The target is an OmpR/PhoB-type domain-containing protein from Pseudomonas.

Target sequence: MNSAIDHSPSESFMFDRWRLQSDGTLMHAGRVVHVPPKELCVLRLLLGSAGLVVSKDQLLGAVWPGTDAAEESLTRCIYVLRKLLKEDRDFITTVYGQGYRFDCAVVGPAVRTELSNSI

Starting minibinder sequence: QYPFEGFEDYLKEILDSAKSLEGLEKLFKSMISFIVEEFKEDKKKYGSKTEEDYKILKKSFKKVRKSIKDKERKKLFDKYFKKLFKALKSQ

The predicted pose of the binder on its target:
Amino acid sequence: MNSAIDHSPSESFMFDRWRLQSDGTLMHAGRVVHVPPKELCVLRLLLGSAGLVVSKDQLLGAVWPGTDAAEESLTRCIYVLRKLLKEDRDFITTVYGQGYRFDCAVVGPAVRTELSNSI
Amino acid sequence: QYPFEGFEDYLKEILDSAKSLEGLEKLFKSMISFIVEEFKEDKKKYGSKTEEDYKILKKSFKKVRKSIKDKERKKLFDKYFKKLFKALKSQ
């Protein structure tokens, strides 16, 4: 009940040959790829805003609320995500001084800030 | 797969995050512990690293080093690159 709570809606995303299921399972070519909890939270935020820069502050505030020591943790999460998503292309772009952007077409419920908030 | 994927960006992000020389040194110490552990896990899965893997690591450090303007930050970078390289080679 009180395990790591994802504050984002649990939605599925598809990008390239990857699928992130609503339960947090990451799939590639029919195989499950384990994503640790903090990395999963970061990935969901990036996928939900694919094509847009998500600021470091947005990611830190959402994934590590109330801590100033989290920039190293975010940097490590991005490093781990890049290794987990190992294809011959980079999905995650660092926009230095600003944040990170997911650079791939993503099929999912809300790719950016939602216009309808009845859900 | 290549065990140092994304390492150049990781180094740049460490340098961008640090506010002081003391903070930078703490981040580099933490980096070594983290990367050595990742390297051990990759070795178990994919076998021993080749000379080409280490060549790519050195290339990444040299490229990032060129972007460092502050002399004291560059000295710390060089110090911890040597420590990291030695730690990885001893694995």

Every structure and outcome here was computed, and none has been confirmed by experiment.

## Step 1: E38P

The binder's Glu38, in helix 2, formed a salt bridge with the target's Lys83. Mutating it to proline seemed to hurt predicted binding. The variant could not be placed reliably on the target, perhaps because proline both removes the charge and disrupts helices.

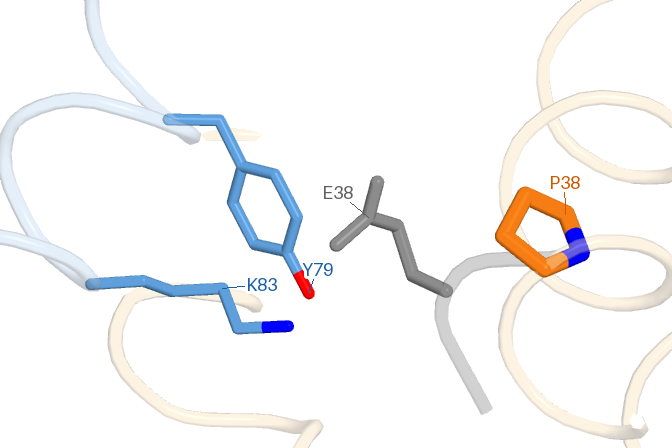
E38P overlaid on the parent's pose near target Tyr79 and Lys83, with the old side chain gray, the new one orange and target residues blue. Throughout, dashed lines are the polar contacts of just the one model drawn; the discussion ignores those that don't recur across predictions.

## Step 2: Y10D

Tyr10, in the binder's helix 1, lay against the target's Thr75, Arg76 and Tyr79. With Y10D, the predicted hold was looser. No clear binding arrangement emerged, and a small, charged aspartate probably could not cover the same surface as the ring.

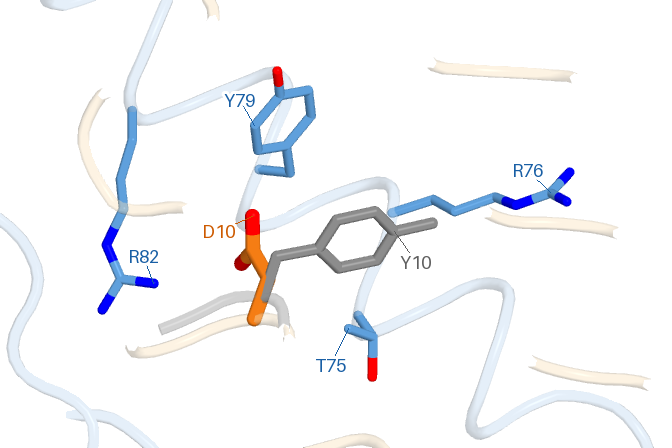
Y10D overlaid on the parent's pose, with target Thr75, Arg76, Tyr79 and Arg82.

## Step 3: P3L and E13F

The binder's Pro3, in the opening loop, made a backbone hydrogen bond to the target's Tyr79. Its Glu13, in helix 1, formed a salt bridge with the target's Arg82, hydrogen-bonded to Thr94 and Tyr100, and touched Thr75.

The double mutant was predicted to perform worse than the parent sequence. Its position was uncertain, and neither mutation can be blamed individually, although phenylalanine cannot reproduce the acid's polar bonds.

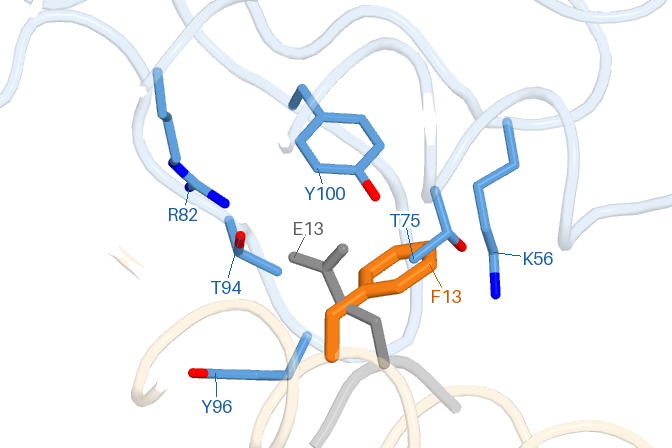
E13F with target Lys56, Thr75, Arg82, Thr94, Tyr96 and Tyr100.

## Step 4: I35R

Ile35, in the binder's helix 2, rested on the target's Tyr79. With arginine there, contact was expected to weaken. The complex was poorly defined, possibly because a compact hydrophobic group had become a positive one near a target helix already rich in positive charge.

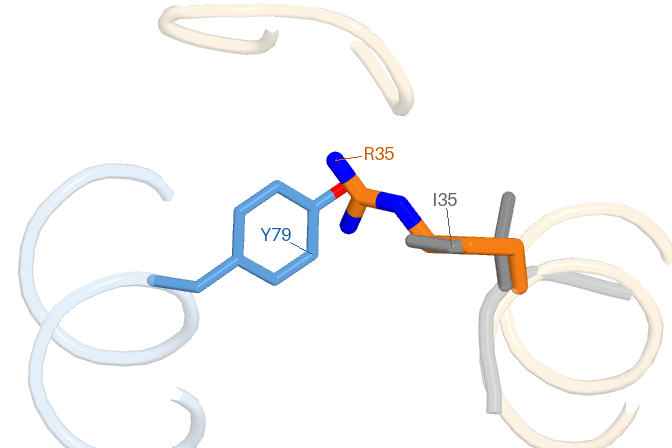
I35R overlaid on the parent's pose beside target Tyr79.

## Step 5: E13R

This mutation reversed the charge of the binder's Glu13, the partner of the target's Arg82. It weakened predicted binding. There was no dependable pose to inspect, but repulsion between the two arginines is a plausible cause.

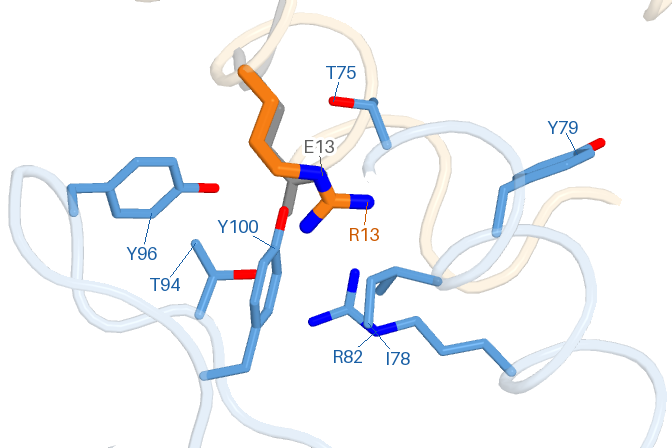
E13R overlaid on the parent's pose, with target residues including Arg82, Thr94 and Tyr100.

## Step 6: Y10R and S30N

Arginine replaced the binder's Tyr10, which covered the target's Thr75, Arg76 and Tyr79. Asparagine replaced its Ser30, in helix 2, which hydrogen-bonded to the target's Glu72 and Arg76.

Predicted affinity probably sank below that of the parent sequence, and the placement was unresolved. Losing the ring would fit step 2, but the two effects cannot be separated.

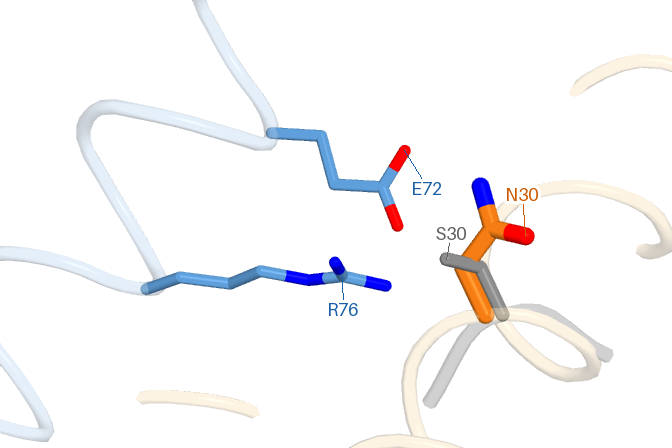
S30N overlaid on the parent's pose, with target Glu72 and Arg76.

## Step 7: F7R

Phe7, in the binder's helix 1, only grazed the target's Tyr79. F7R seemed to hurt predicted binding, leaving no trustworthy pose. So light a contact hardly explains the loss, though the ring may have supported the binder's own fold.

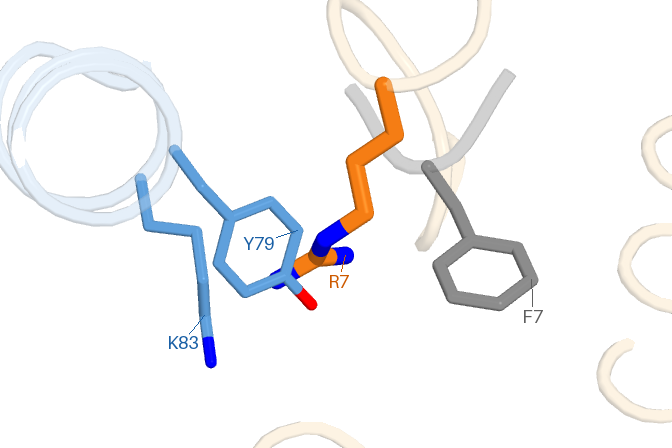
F7R overlaid on the parent's pose, with target Tyr79 and Lys83.

## Step 8: F4Y

The binder's Phe4, at the start of helix 1, also just brushed the target's Tyr79. With tyrosine, the predicted hold was neither tighter nor looser. Keeping the ring may have sufficed, but the pose was too uncertain to say, and the mutation was not kept.

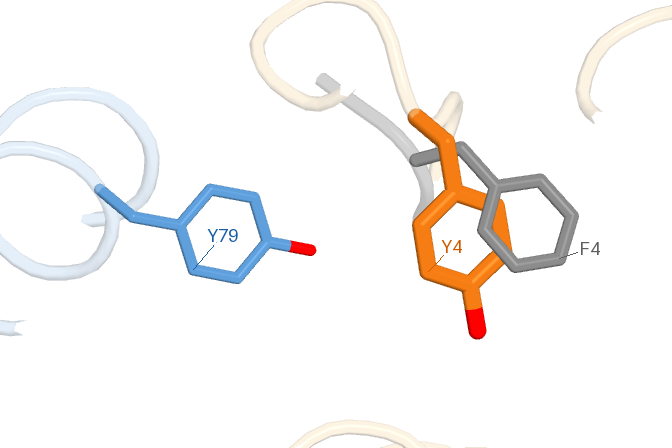
F4Y beside target Tyr79.

## Step 9: P3D

Aspartate replaced the binder's Pro3, whose backbone bonded to the target's Tyr79. The variant was predicted to perform on par with the parent sequence, which stayed unchanged.

Asp3 formed a salt bridge with the target's Lys86 instead. Meanwhile, the binder's Asp9 stopped packing on the target's Arg82, and its Ser30 traded a hydrogen bond to the target's Glu72 for simple contact. The gains and losses may have cancelled.

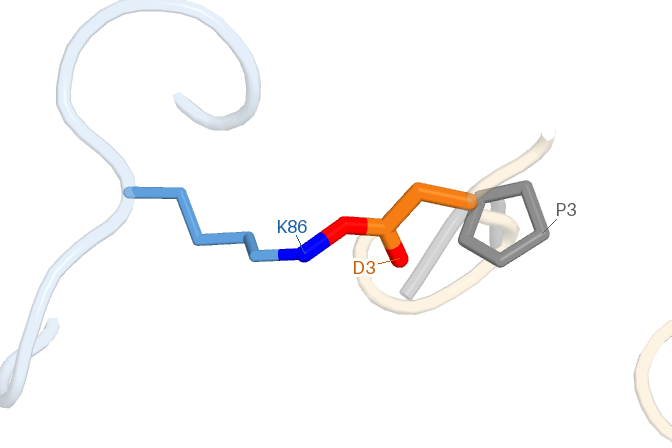
P3D beside target Lys86.

## Step 10: E13K

Lysine took the place of the binder's Glu13, facing the target's Arg82, Thr94 and Tyr100. Contact was expected to weaken. The binder found no convincing position, and here too a positive charge probably suited Arg82 poorly.

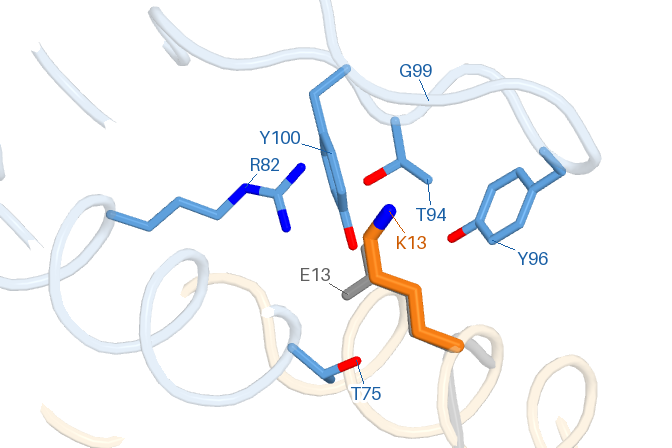
E13K overlaid on the parent's pose, with target residues including Arg82, Thr94 and Tyr100.

## Step 11: E13W

Tryptophan offered a large ring where the binder's Glu13 had touched the target's Thr75, Thr94 and Tyr100. It weakened predicted binding, and the arrangement was unclear. Extra surface apparently could not replace the bridge to the target's Arg82.

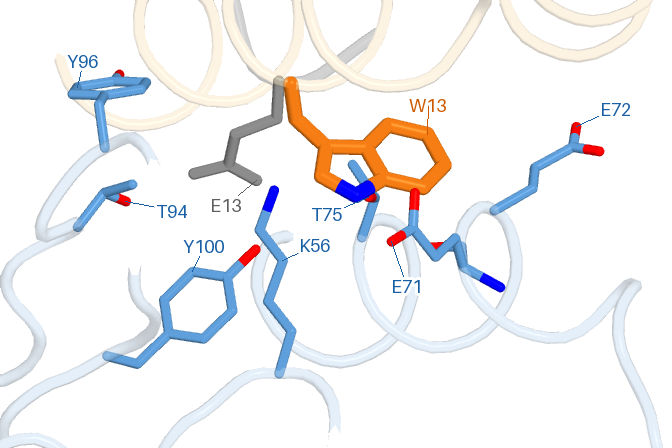
E13W overlaid on the parent's pose, with target residues including Thr75, Tyr96 and Tyr100.

## Step 12: E13A

Alanine trimmed away the acid that linked the binder's Glu13 to the target's Arg82, Thr94 and Tyr100. Computed affinity probably fell below that of the parent sequence, again without a reliable pose. Alanine adds neither bulk nor positive charge, so losing the acid seemed damaging in itself.

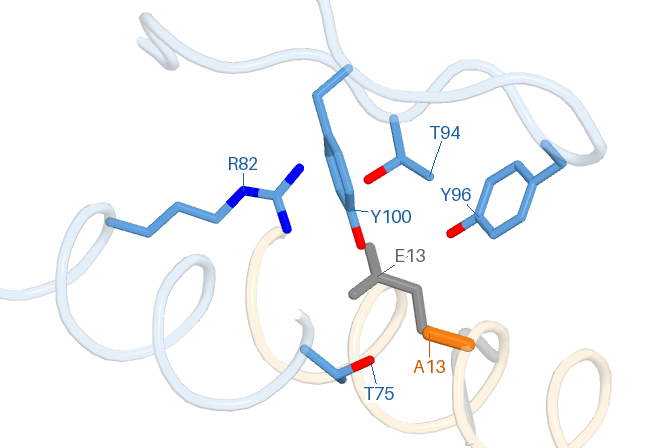
E13A overlaid on the parent's pose, with target Thr75, Arg82, Thr94, Tyr96 and Tyr100.

## Step 13: G6P

Gly6, early in the binder's helix 1, made only faint contact with the target's Tyr79. G6P seemed to help predicted binding greatly, and the variant became the parent sequence.

Pro6 nestled against the target's Tyr79 and Arg82. The binder's Phe4 reached the target's Lys86, while its Glu5 lost an unfavorable approach to the target's Asp90 and bonded to Tyr79 and Lys83. Proline is often tolerated in a helix's first turn, where it probably added both packing surface and rigidity.

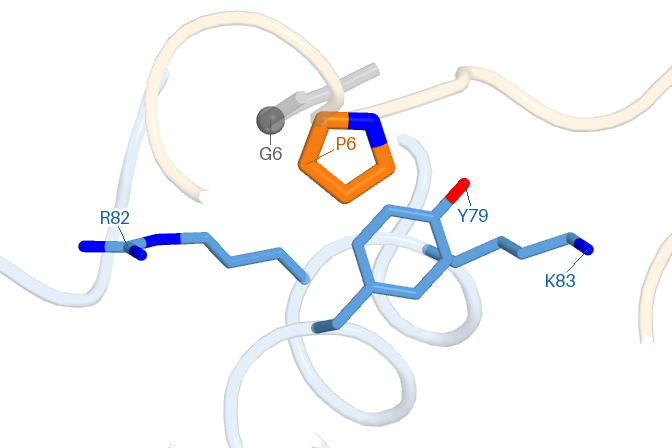
G6P with target Tyr79, Arg82 and Lys83.

## Step 14: E13D

This mutation shortened the binder's Glu13, still paired with the target's Arg82, by one carbon. The predicted hold was tighter, and E13D joined G6P in the parent sequence.

Asp13 kept the salt bridge, the hydrogen bond to the target's Thr94 and the packing on Thr94 and Tyr100, though not on Thr75. The binder's Ser30 also settled against the target's Glu72. A shorter acid may hold the charge in place with less flexibility to lose.

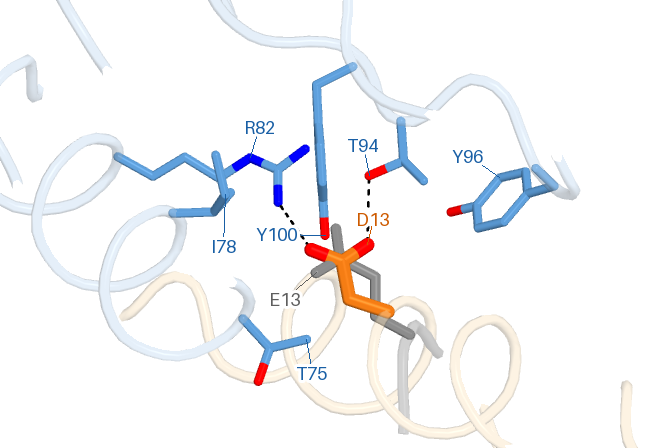
E13D with target Thr75, Ile78, Arg82, Thr94, Tyr96 and Tyr100.

## Step 15: S17M and K26R

The binder's Ser17, in helix 1, touched the target's Glu71, and its Lys26, in helix 2, skimmed the target's Glu72. The double mutant was predicted to perform better than the parent sequence, and both mutations were carried forward.

Met17 spread across the target's Lys56, Glu71, Leu74 and Thr75, while Arg26 made no lasting contact. The binder's Pro3 regained its backbone bond to the target's Tyr79, but the Phe4 and Glu5 contacts from step 13 disappeared. Broader packing is a plausible explanation, although neither mutation was tried alone.

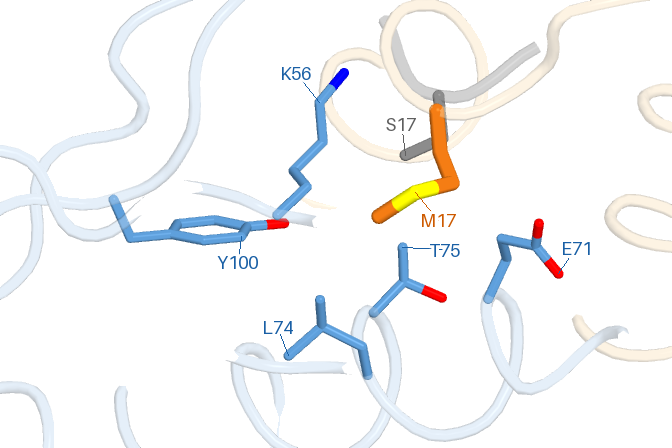
S17M with target Lys56, Glu71, Leu74, Thr75 and Tyr100.

## Step 16: M17I

Isoleucine replaced the binder's Met17, which lay on the target's Lys56, Glu71, Leu74 and Thr75. Contact was expected to stay about as strong, and the parent sequence kept methionine.

Ile17 retained those partners except Leu74. The binder's Asp16 lost a backbone hydrogen bond to the target's Lys56, and its Ile35 left the target's Tyr79. Either hydrophobic side chain apparently covered enough of this patch.

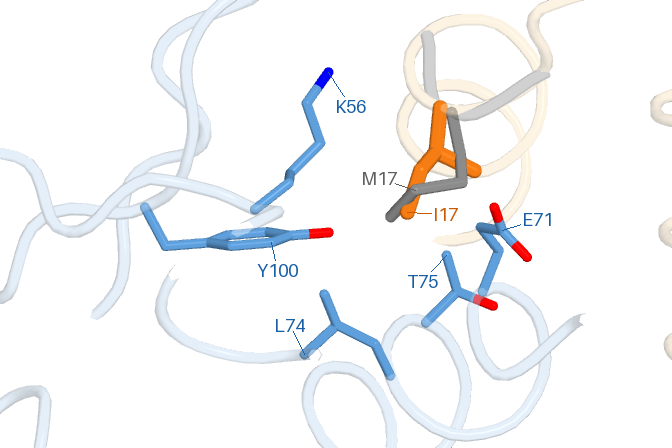
M17I with target Lys56, Glu71, Leu74, Thr75 and Tyr100.

## Step 17: D13S

Serine replaced the binder's Asp13, which bridged to the target's Arg82 and hydrogen-bonded to Thr94 and Tyr100. It sharply weakened predicted binding and was not kept.

Ser13 only grazed its target neighbors. The binder's Asp9 picked up bonds to the target's Arg82 and Tyr96, but backbone bonds to the target's Tyr79 and Lys56 were lost. Neither a hydroxyl nor a nearby acid appeared to substitute for the charge at position 13.

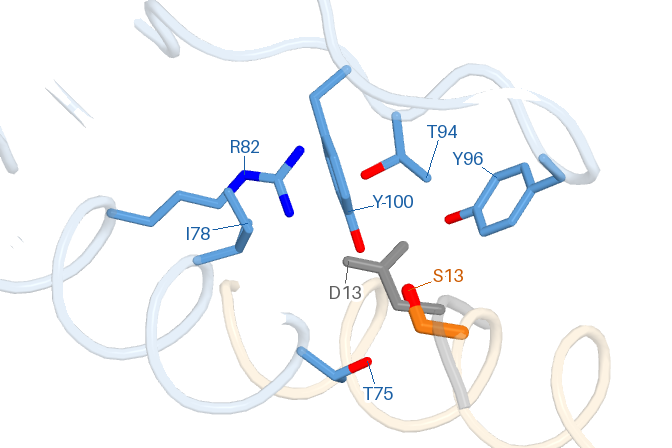
D13S with target Thr75, Ile78, Arg82, Thr94, Tyr96 and Tyr100.

## What the target wants

The best design carried G6P, E13D, S17M and K26R. It was predicted to bind far better than the start, with a confidently modelled interface.

Final sequence: QYPFEPFEDYLKDILDMAKSLEGLERLFKSMISFIVEEFKEDKKKYGSKTEEDYKILKKSFKKVRKSIKDKERKKLFDKYFKKLFKALKSQ

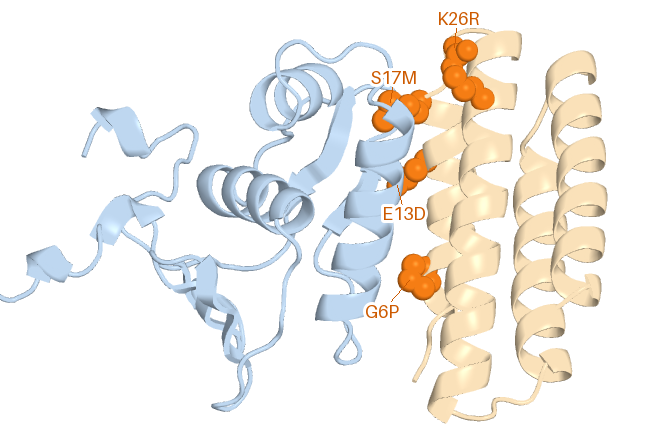
The final complex, with the target pale blue, the binder pale orange and the changed side chains as orange spheres.

Above all, the predictions favor an acid at binder position 13, preferably aspartate, facing the target's Arg82, Thr94 and Tyr100. They also favor proline at binder position 6, which joined Tyr10, Phe34 and Ile35 around the target's Tyr79. At binder position 17, methionine and isoleucine served about equally against the target's Lys56, Glu71 and Thr75. Salt bridges flanked this core, from binder Asp16 to target Lys56 and from binder Glu38 to target Lys83, although Asp16, like Phe34, was never varied.

The predictions argue against positive, aromatic or small neutral side chains at binder position 13. They also disfavor putting a charge in place of the binder's Phe7, Tyr10 or Ile35, and proline in place of its Glu38.